Nanobody side chains at a helical patch of a UPF0102 protein

The starting design is a 119-residue nanobody (VHH) set against the gammaproteobacterial UPF0102 protein SAMN04488068_2930. All structures and binding effects here are computed, and none is measured.

Target: MKGADAEDRALHYLQRQGLTLVRRNFRARGGEIDLVMRERDLLVLVEVRKRSSARYGDAAESVDARKRGRIVLAARWLLMQQPALARLATRFDVIAIDGDDRINWIRAAFDAGD

Starting nanobody: EVQLVESGGGLVQPGGSLRLSCAASGRTFSSLNMGWFRQAPGQEREFVALILAIGGITDYSDSAKGRFTISRDNAKNTVYLQMNSLKPEDTGVYFCAAMDLRTFRWAYWGQGTQVTVSS

The predicted pose of the binder on its target:
């Protein structure tokens, strides 16, 4: 319930910025991607983070190496399932929603090899 | 790292055929997604065809479907583009590319091979 609400907010925000939804809640063995979006010729893989406390604001905007690895694994499965997406360059973004429900969109938040 | 060298371009009449080759050197060719892109003078580079590392899964641009076939030979570290029924609109420099699976970007590029289709 809480995660779905945060993802809905992130989705609507990104759509207002001109991105279109490709896939939502993509799950594969070993990984998942909250939102798969398209921005013109970019495939944008989005991790949605909602903090439970404002005390950890800076840390909430980062994605640790284990979570990055899981997103990368899911992306590989996504491309095998939908190979046309491999035409596009890929970018990994984070939507962070803070304790005041403010949205912080971090473009190119990490590379898959970090 | 991966180095890519294209060959097989040339001058051909409309309706003709060419087979492009792309020799990859470096490690892990069999784990790379491979693709062909092309660029006409003054135009942006455009996607032509791709082949994923796994399963031989392919995808084609609308202009390539039905006329071009991408294939790979992992034993020779080579990807091919068979181009049939060539049209003057196919004229351009054809680039081989490999996807960096750490970033999911077409990060490795050859220098290109010229294809000219002229009546």

Numbering is sequential along each chain, not by an antibody scheme. In CDR2, Leu52 and Ile54 rest on target Met80, Ile57 on target Pro83, and Leu50 on target Ala86 and Arg87. That arginine also forms a salt bridge with Asp59, lies against framework Phe47 and hydrogen-bonds to the backbone of Tyr60. In CDR3, Met99 and Trp106 meet target Ala86, Arg105 bonds to the backbone of target Thr90, and Phe104 nestles among target Val72, Ala75, Arg76, Leu79, Thr90, Phe92 and Ala112.

1. With M99E and T103N in CDR3, predicted binding is weaker, and the starting design stays. Met99 lay against target Ala86, while Thr103 only grazed the target. The variant has no reliable placement, but a carboxylate plausibly suits that small nonpolar surface less well than methionine.

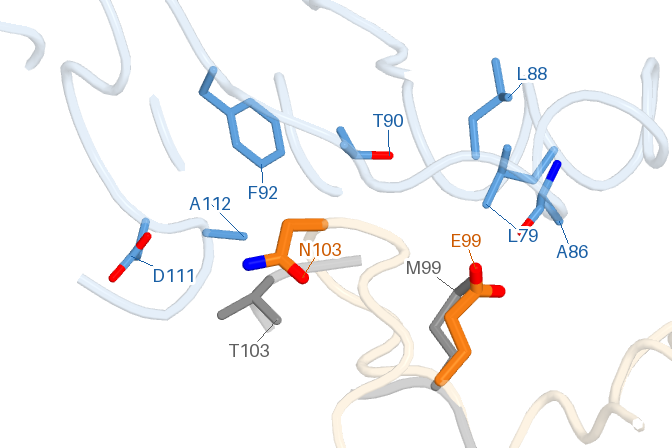
M99E and T103N are overlaid on the earlier pose near target Ala86 and Thr90, with old side chains gray, new ones orange and target residues blue. These views use one predicted model apiece and draw its polar contacts as dashes; some don't hold up in repeat predictions, and the text doesn't count them.

2. Pairing T103N with R105N in CDR3 is predicted to boost binding, making this the best design so far. Asn105 keeps arginine's hydrogen bond to the backbone of target Thr90 and adds contact with target Ala89, although Phe104 loses a backbone bond to that threonine. Asn103 stays peripheral. A compact, neutral side chain may suit this strand, and the tolerance of T103N here casts suspicion on M99E in variant 1.

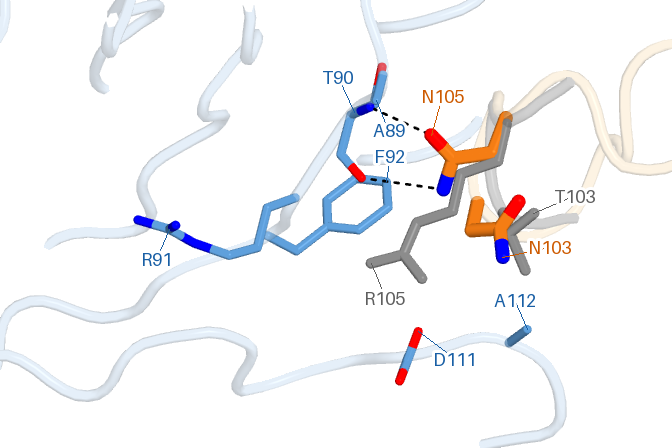
R105N and T103N are shown with target Ala89, Thr90 and Phe92.

3. S31D in CDR1, G55F in CDR2, and D100N and L101N in CDR3 make computed binding go up, and all four carry forward. Phe55 reaches target Met80, which glycine did not, and aromatic rings pair well with methionine. Positions 31 and 100 still have no lasting contact, and 101 still skims target Val72 and Arg76. The ring is a plausible contributor, though no swap is isolated.

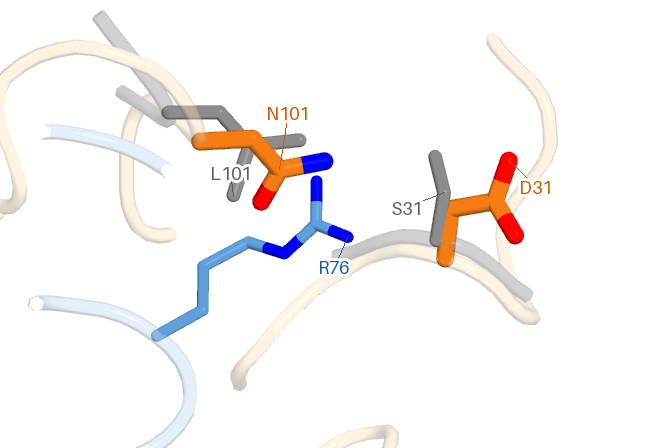
L101N and S31D are shown with target Arg76.

4. L52K in CDR2 and W106L in CDR3 are predicted to diminish binding sharply, so both are dropped. Leu52 sat lightly against target Leu79, Met80 and Pro83, and the Trp106 side chain bonded to the backbone of target Ala86. The new arrangement is uncertain, but lysine brings charge to a greasy patch, and leucine lacks tryptophan's hydrogen-bond donor.

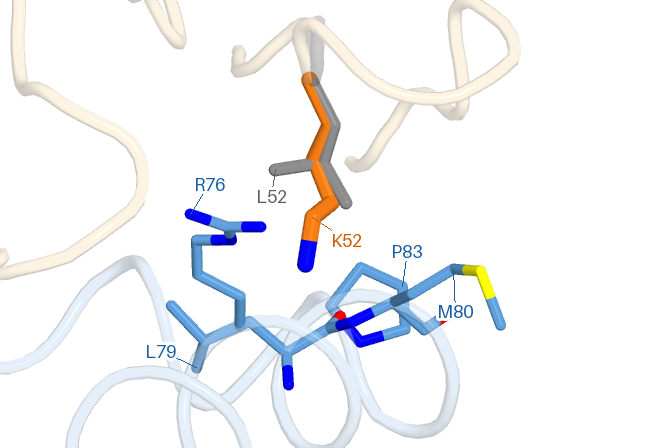
L52K is overlaid on the earlier pose beside target Leu79, Met80 and Pro83.

5. For L50H in CDR2 with M99W, R102Y and N103R in CDR3, predicted binding is much weaker, and variant 3 stays ahead. Leu50 and Met99 both touched target Ala86, Arg102 bonded to the backbone of target Ala112, and Asn103 was marginal. Rigid rings may crowd the alanine, though the model finds no dependable fit to confirm it.

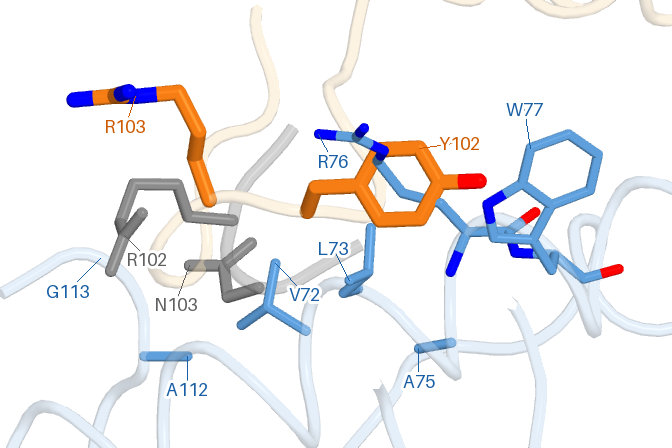
R102Y and N103R are overlaid on the earlier pose near target Arg76, Ala112 and Gly113.

6. M99N and F104L, both in CDR3, send computed binding far down and are not kept. Met99 covered target Ala86, and Phe104 lay along the helix from target Val72 to Leu79. One swap adds polarity and the other trims bulk, so lost nonpolar packing is conceivable, but without a settled complex neither can be singled out.

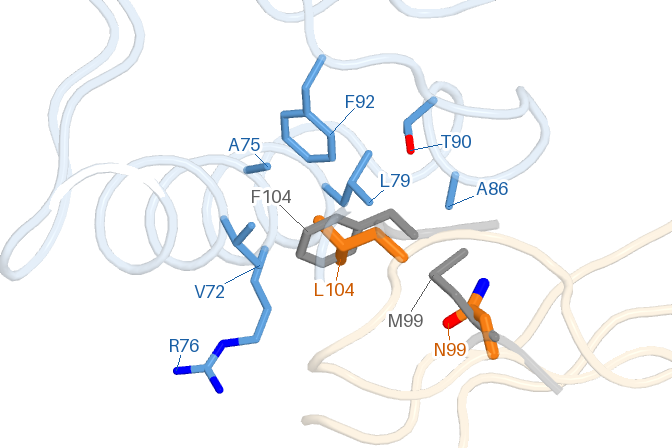
F104L and M99N are shown with target Val72, Arg76, Leu79 and Ala86.

7. With D59Y in CDR2 and N105Q in CDR3, predicted binding is far weaker, and the pair is discarded. Tyr59 still touches target Pro83 and Ala84, but the salt bridge to target Arg87 disappears, along with that arginine's bond to the Tyr60 backbone. Gln105 preserves the bond to target Thr90, so the loosened hold on the arginine looks the likelier cause.

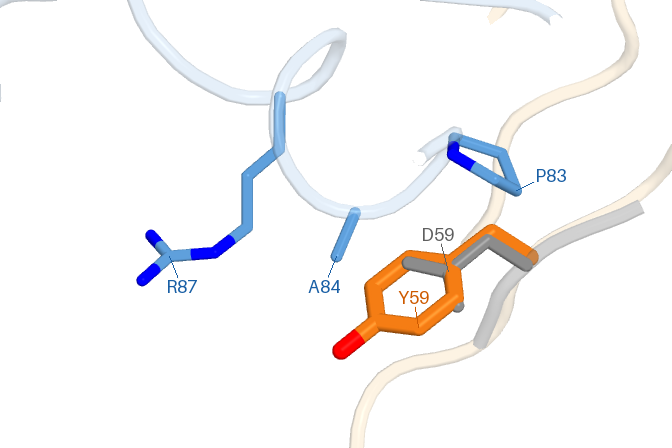
D59Y is shown with target Pro83, Ala84 and Arg87.

8. I57F and T58I in CDR2, plus N103H and N105Y in CDR3, are predicted to diminish binding greatly, leaving variant 3 in place. Ile57 spanned target Met80 and Pro83, Asn105 bonded to target Thr90, and the other two were fringe positions. No convincing complex emerges, perhaps because rings at 57 or 105 need more room than is available.

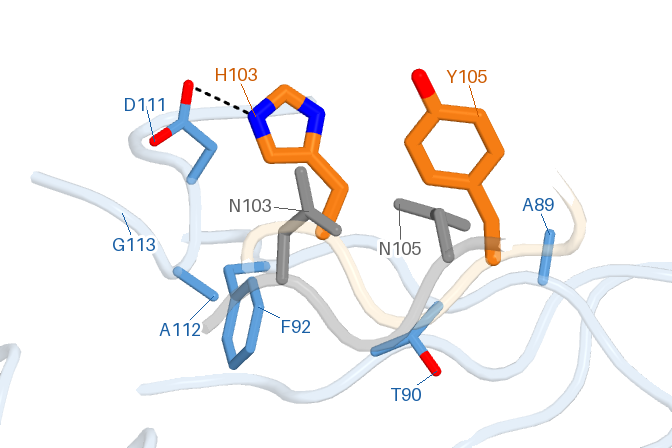
N103H and N105Y are shown with target Ala89, Thr90 and Ala112.

9. After L52V in CDR2 and N105S in CDR3, computed binding goes down steeply, and neither is retained. The docking is unresolved, but both side chains get shorter. Valine may fall short of the patch at target Leu79 and Met80 that leucine brushed, and serine may miss the backbone of target Thr90.

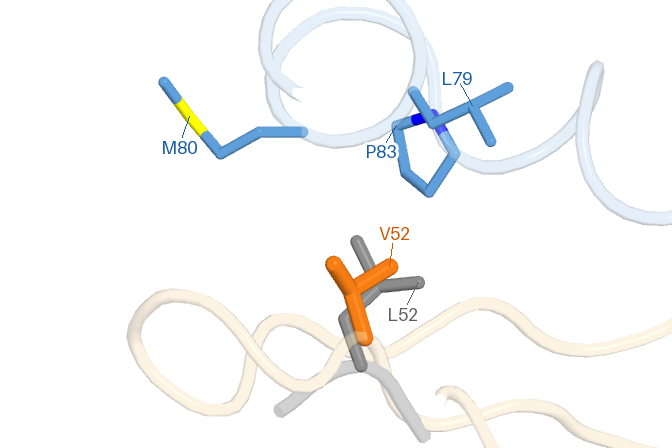
L52V is shown with target Leu79, Met80 and Pro83.

10. Combining I57Y and D59Q in CDR2 with F104L and N105H in CDR3 makes predicted binding much weaker, so variant 3 remains the base. The old residues engaged target Met80, Arg87, Arg76 and Thr90, respectively, and the new ones cannot be placed with confidence. Neutral glutamine cannot form the salt bridge, which is one possible cost among several.

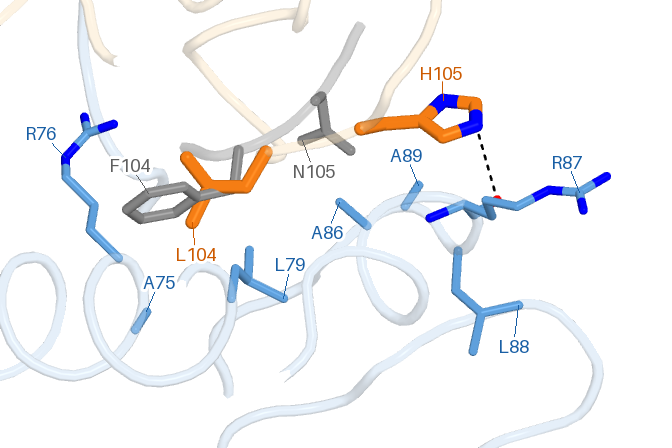
F104L and N105H are shown with target Arg76, Leu79 and Ala89.

11. G56D in CDR2 with F104L in CDR3 is predicted to boost binding, and this becomes the best design so far. Leu104 keeps target Val72, Ala75 and Arg76 but releases target Leu79 and Thr90, while Asp56 makes no lasting contact. Asp31 now forms a salt bridge and a backbone hydrogen bond with target Arg76, Leu52 settles onto target Leu79, and Met99 leaves target Ala86. The smaller side chain may allow this resettling, but variants 6 and 10 show that its value depends on the accompanying swaps.

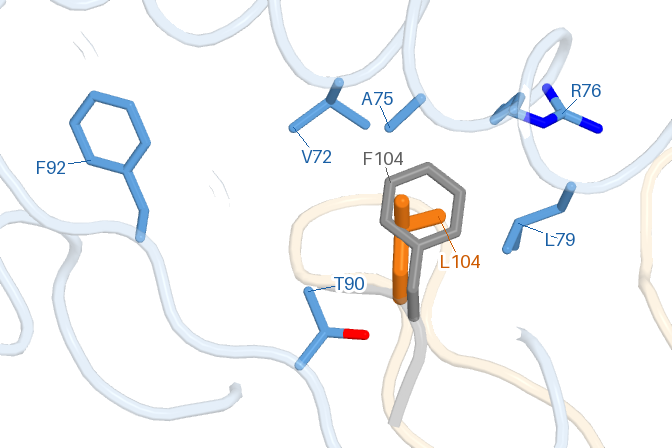
F104L is shown with target Val72, Ala75, Arg76 and Leu79.

12. I54V and I57Y, both in CDR2, drive computed binding far down and are set aside. Ile54 lay across target Arg76, Trp77 and Met80, and Ile57 across target Met80 and Pro83. No trustworthy placement results. Valine offers less surface, and every variant with a ring at 57 has fared poorly, though always alongside other swaps.

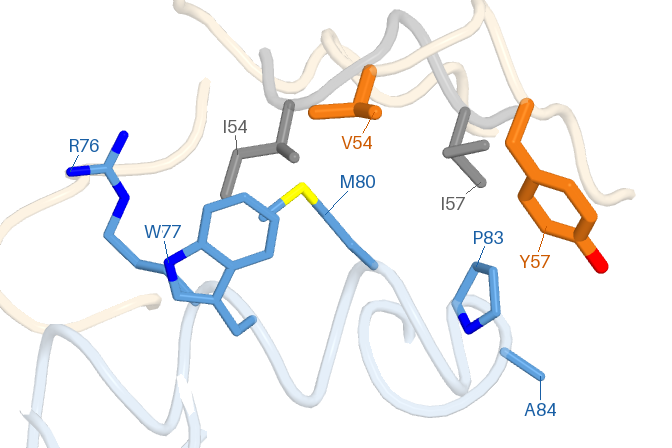
I54V and I57Y are shown with target Trp77, Met80 and Pro83.

13. With L50Y, F55L and T58L in CDR2 and N100H in CDR3, predicted binding is far weaker, and variant 11 stands. Leu50 touched target Ala86, Phe55 covered target Trp77 and Met80, and the other two hardly reached the target. The geometry is unclear, but tyrosine may crowd position 50, as histidine may have, and Leu55 gives up aromatic packing.

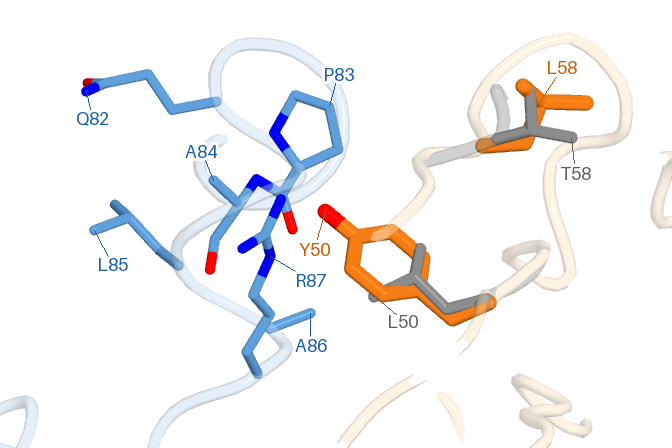
L50Y and T58L are overlaid on the earlier pose near target Pro83, Ala86 and Arg87.

14. D59V in CDR2 and Y108F in CDR3 are predicted to diminish binding and are not adopted. Valine keeps contact with target Pro83 and Ala84 but forfeits the salt bridge to target Arg87, and Phe108 loses tyrosine's faint touch on target Asp114. Leu52 also leaves target Leu79 and Met80. New packing by Leu50 and Met99 apparently does not compensate.

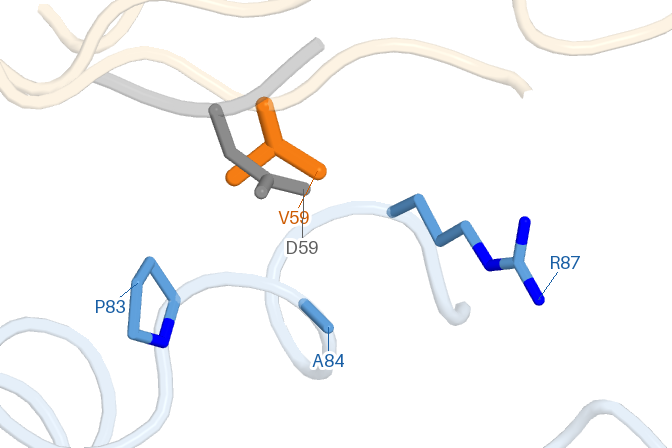
D59V is shown with target Pro83, Ala84 and Arg87.

15. For N101S and N105I in CDR3, computed binding goes down sharply, so variant 11 is kept. Asn101 only skimmed target Val72 and Arg76, whereas Asn105 bonded to the backbone of target Thr90. The model cannot position this variant reliably, but isoleucine's side chain could not make that bond.

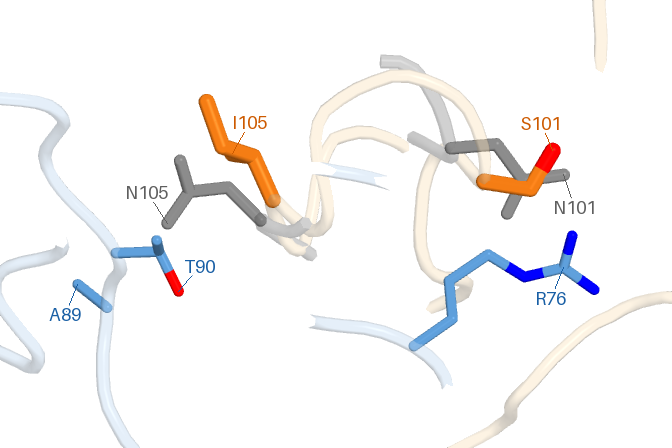
N105I and N101S are shown with target Arg76, Ala89 and Thr90.

16. L52F and D59E in CDR2 leave predicted binding weaker, and both are rejected. Glu59 preserves the salt bridge to target Arg87, and Phe52 adds target Pro83 to leucine's contacts. However, Asp31 and Ile54 both let go of target Arg76. The larger side chains may shift the nanobody, so keeping the charge at 59 is apparently not enough.

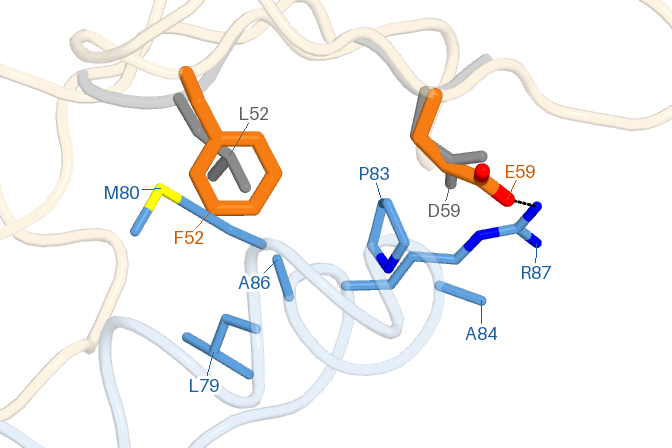
L52F and D59E are shown with target Leu79, Met80, Pro83 and Arg87.

The best design overall is variant 11, carrying S31D, G55F, G56D, D100N, L101N, T103N, F104L and R105N. Its predicted binding is far stronger than the starting design's, with moderate confidence in the modelled interface.

Final nanobody: EVQLVESGGGLVQPGGSLRLSCAASGRTFSDLNMGWFRQAPGQEREFVALILAIFDITDYSDSAKGRFTISRDNAKNTVYLQMNSLKPEDTGVYFCAAMNNRNLNWAYWGQGTQVTVSS

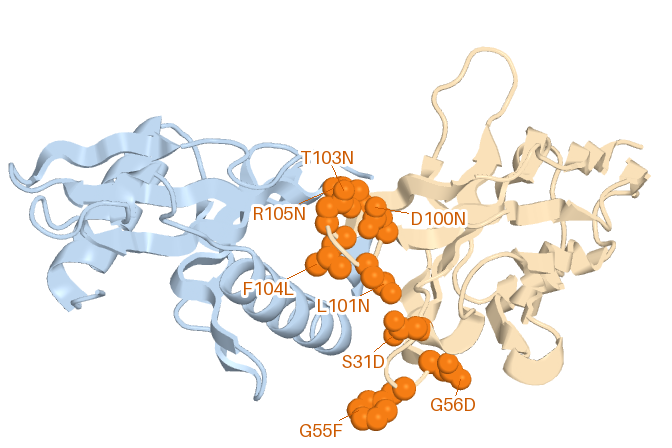
The final complex has the target in pale blue, the binder in pale orange and the side chains that differ from the start as orange spheres.

For this target, the predictions favor a nonpolar center flanked by aspartates. Binder Leu52, Ile54, Phe55 and Ile57 surround target Met80, while Leu50, Met99 and Leu104 cover target Ala86, Leu79 and the Val72 end of the helix, respectively. Asp31 pairs with target Arg76, and Asp59 with target Arg87. The side chains of Asn105 and Trp106 supply hydrogen bonds to the target backbone at Thr90 and Ala86.

The predictions lean against replacing Asp59 or Asn105, putting rings at 50 or 57, making 99 polar or bulky, and charging or resizing Leu52. Since every variant combines swaps, these are tendencies rather than isolated effects.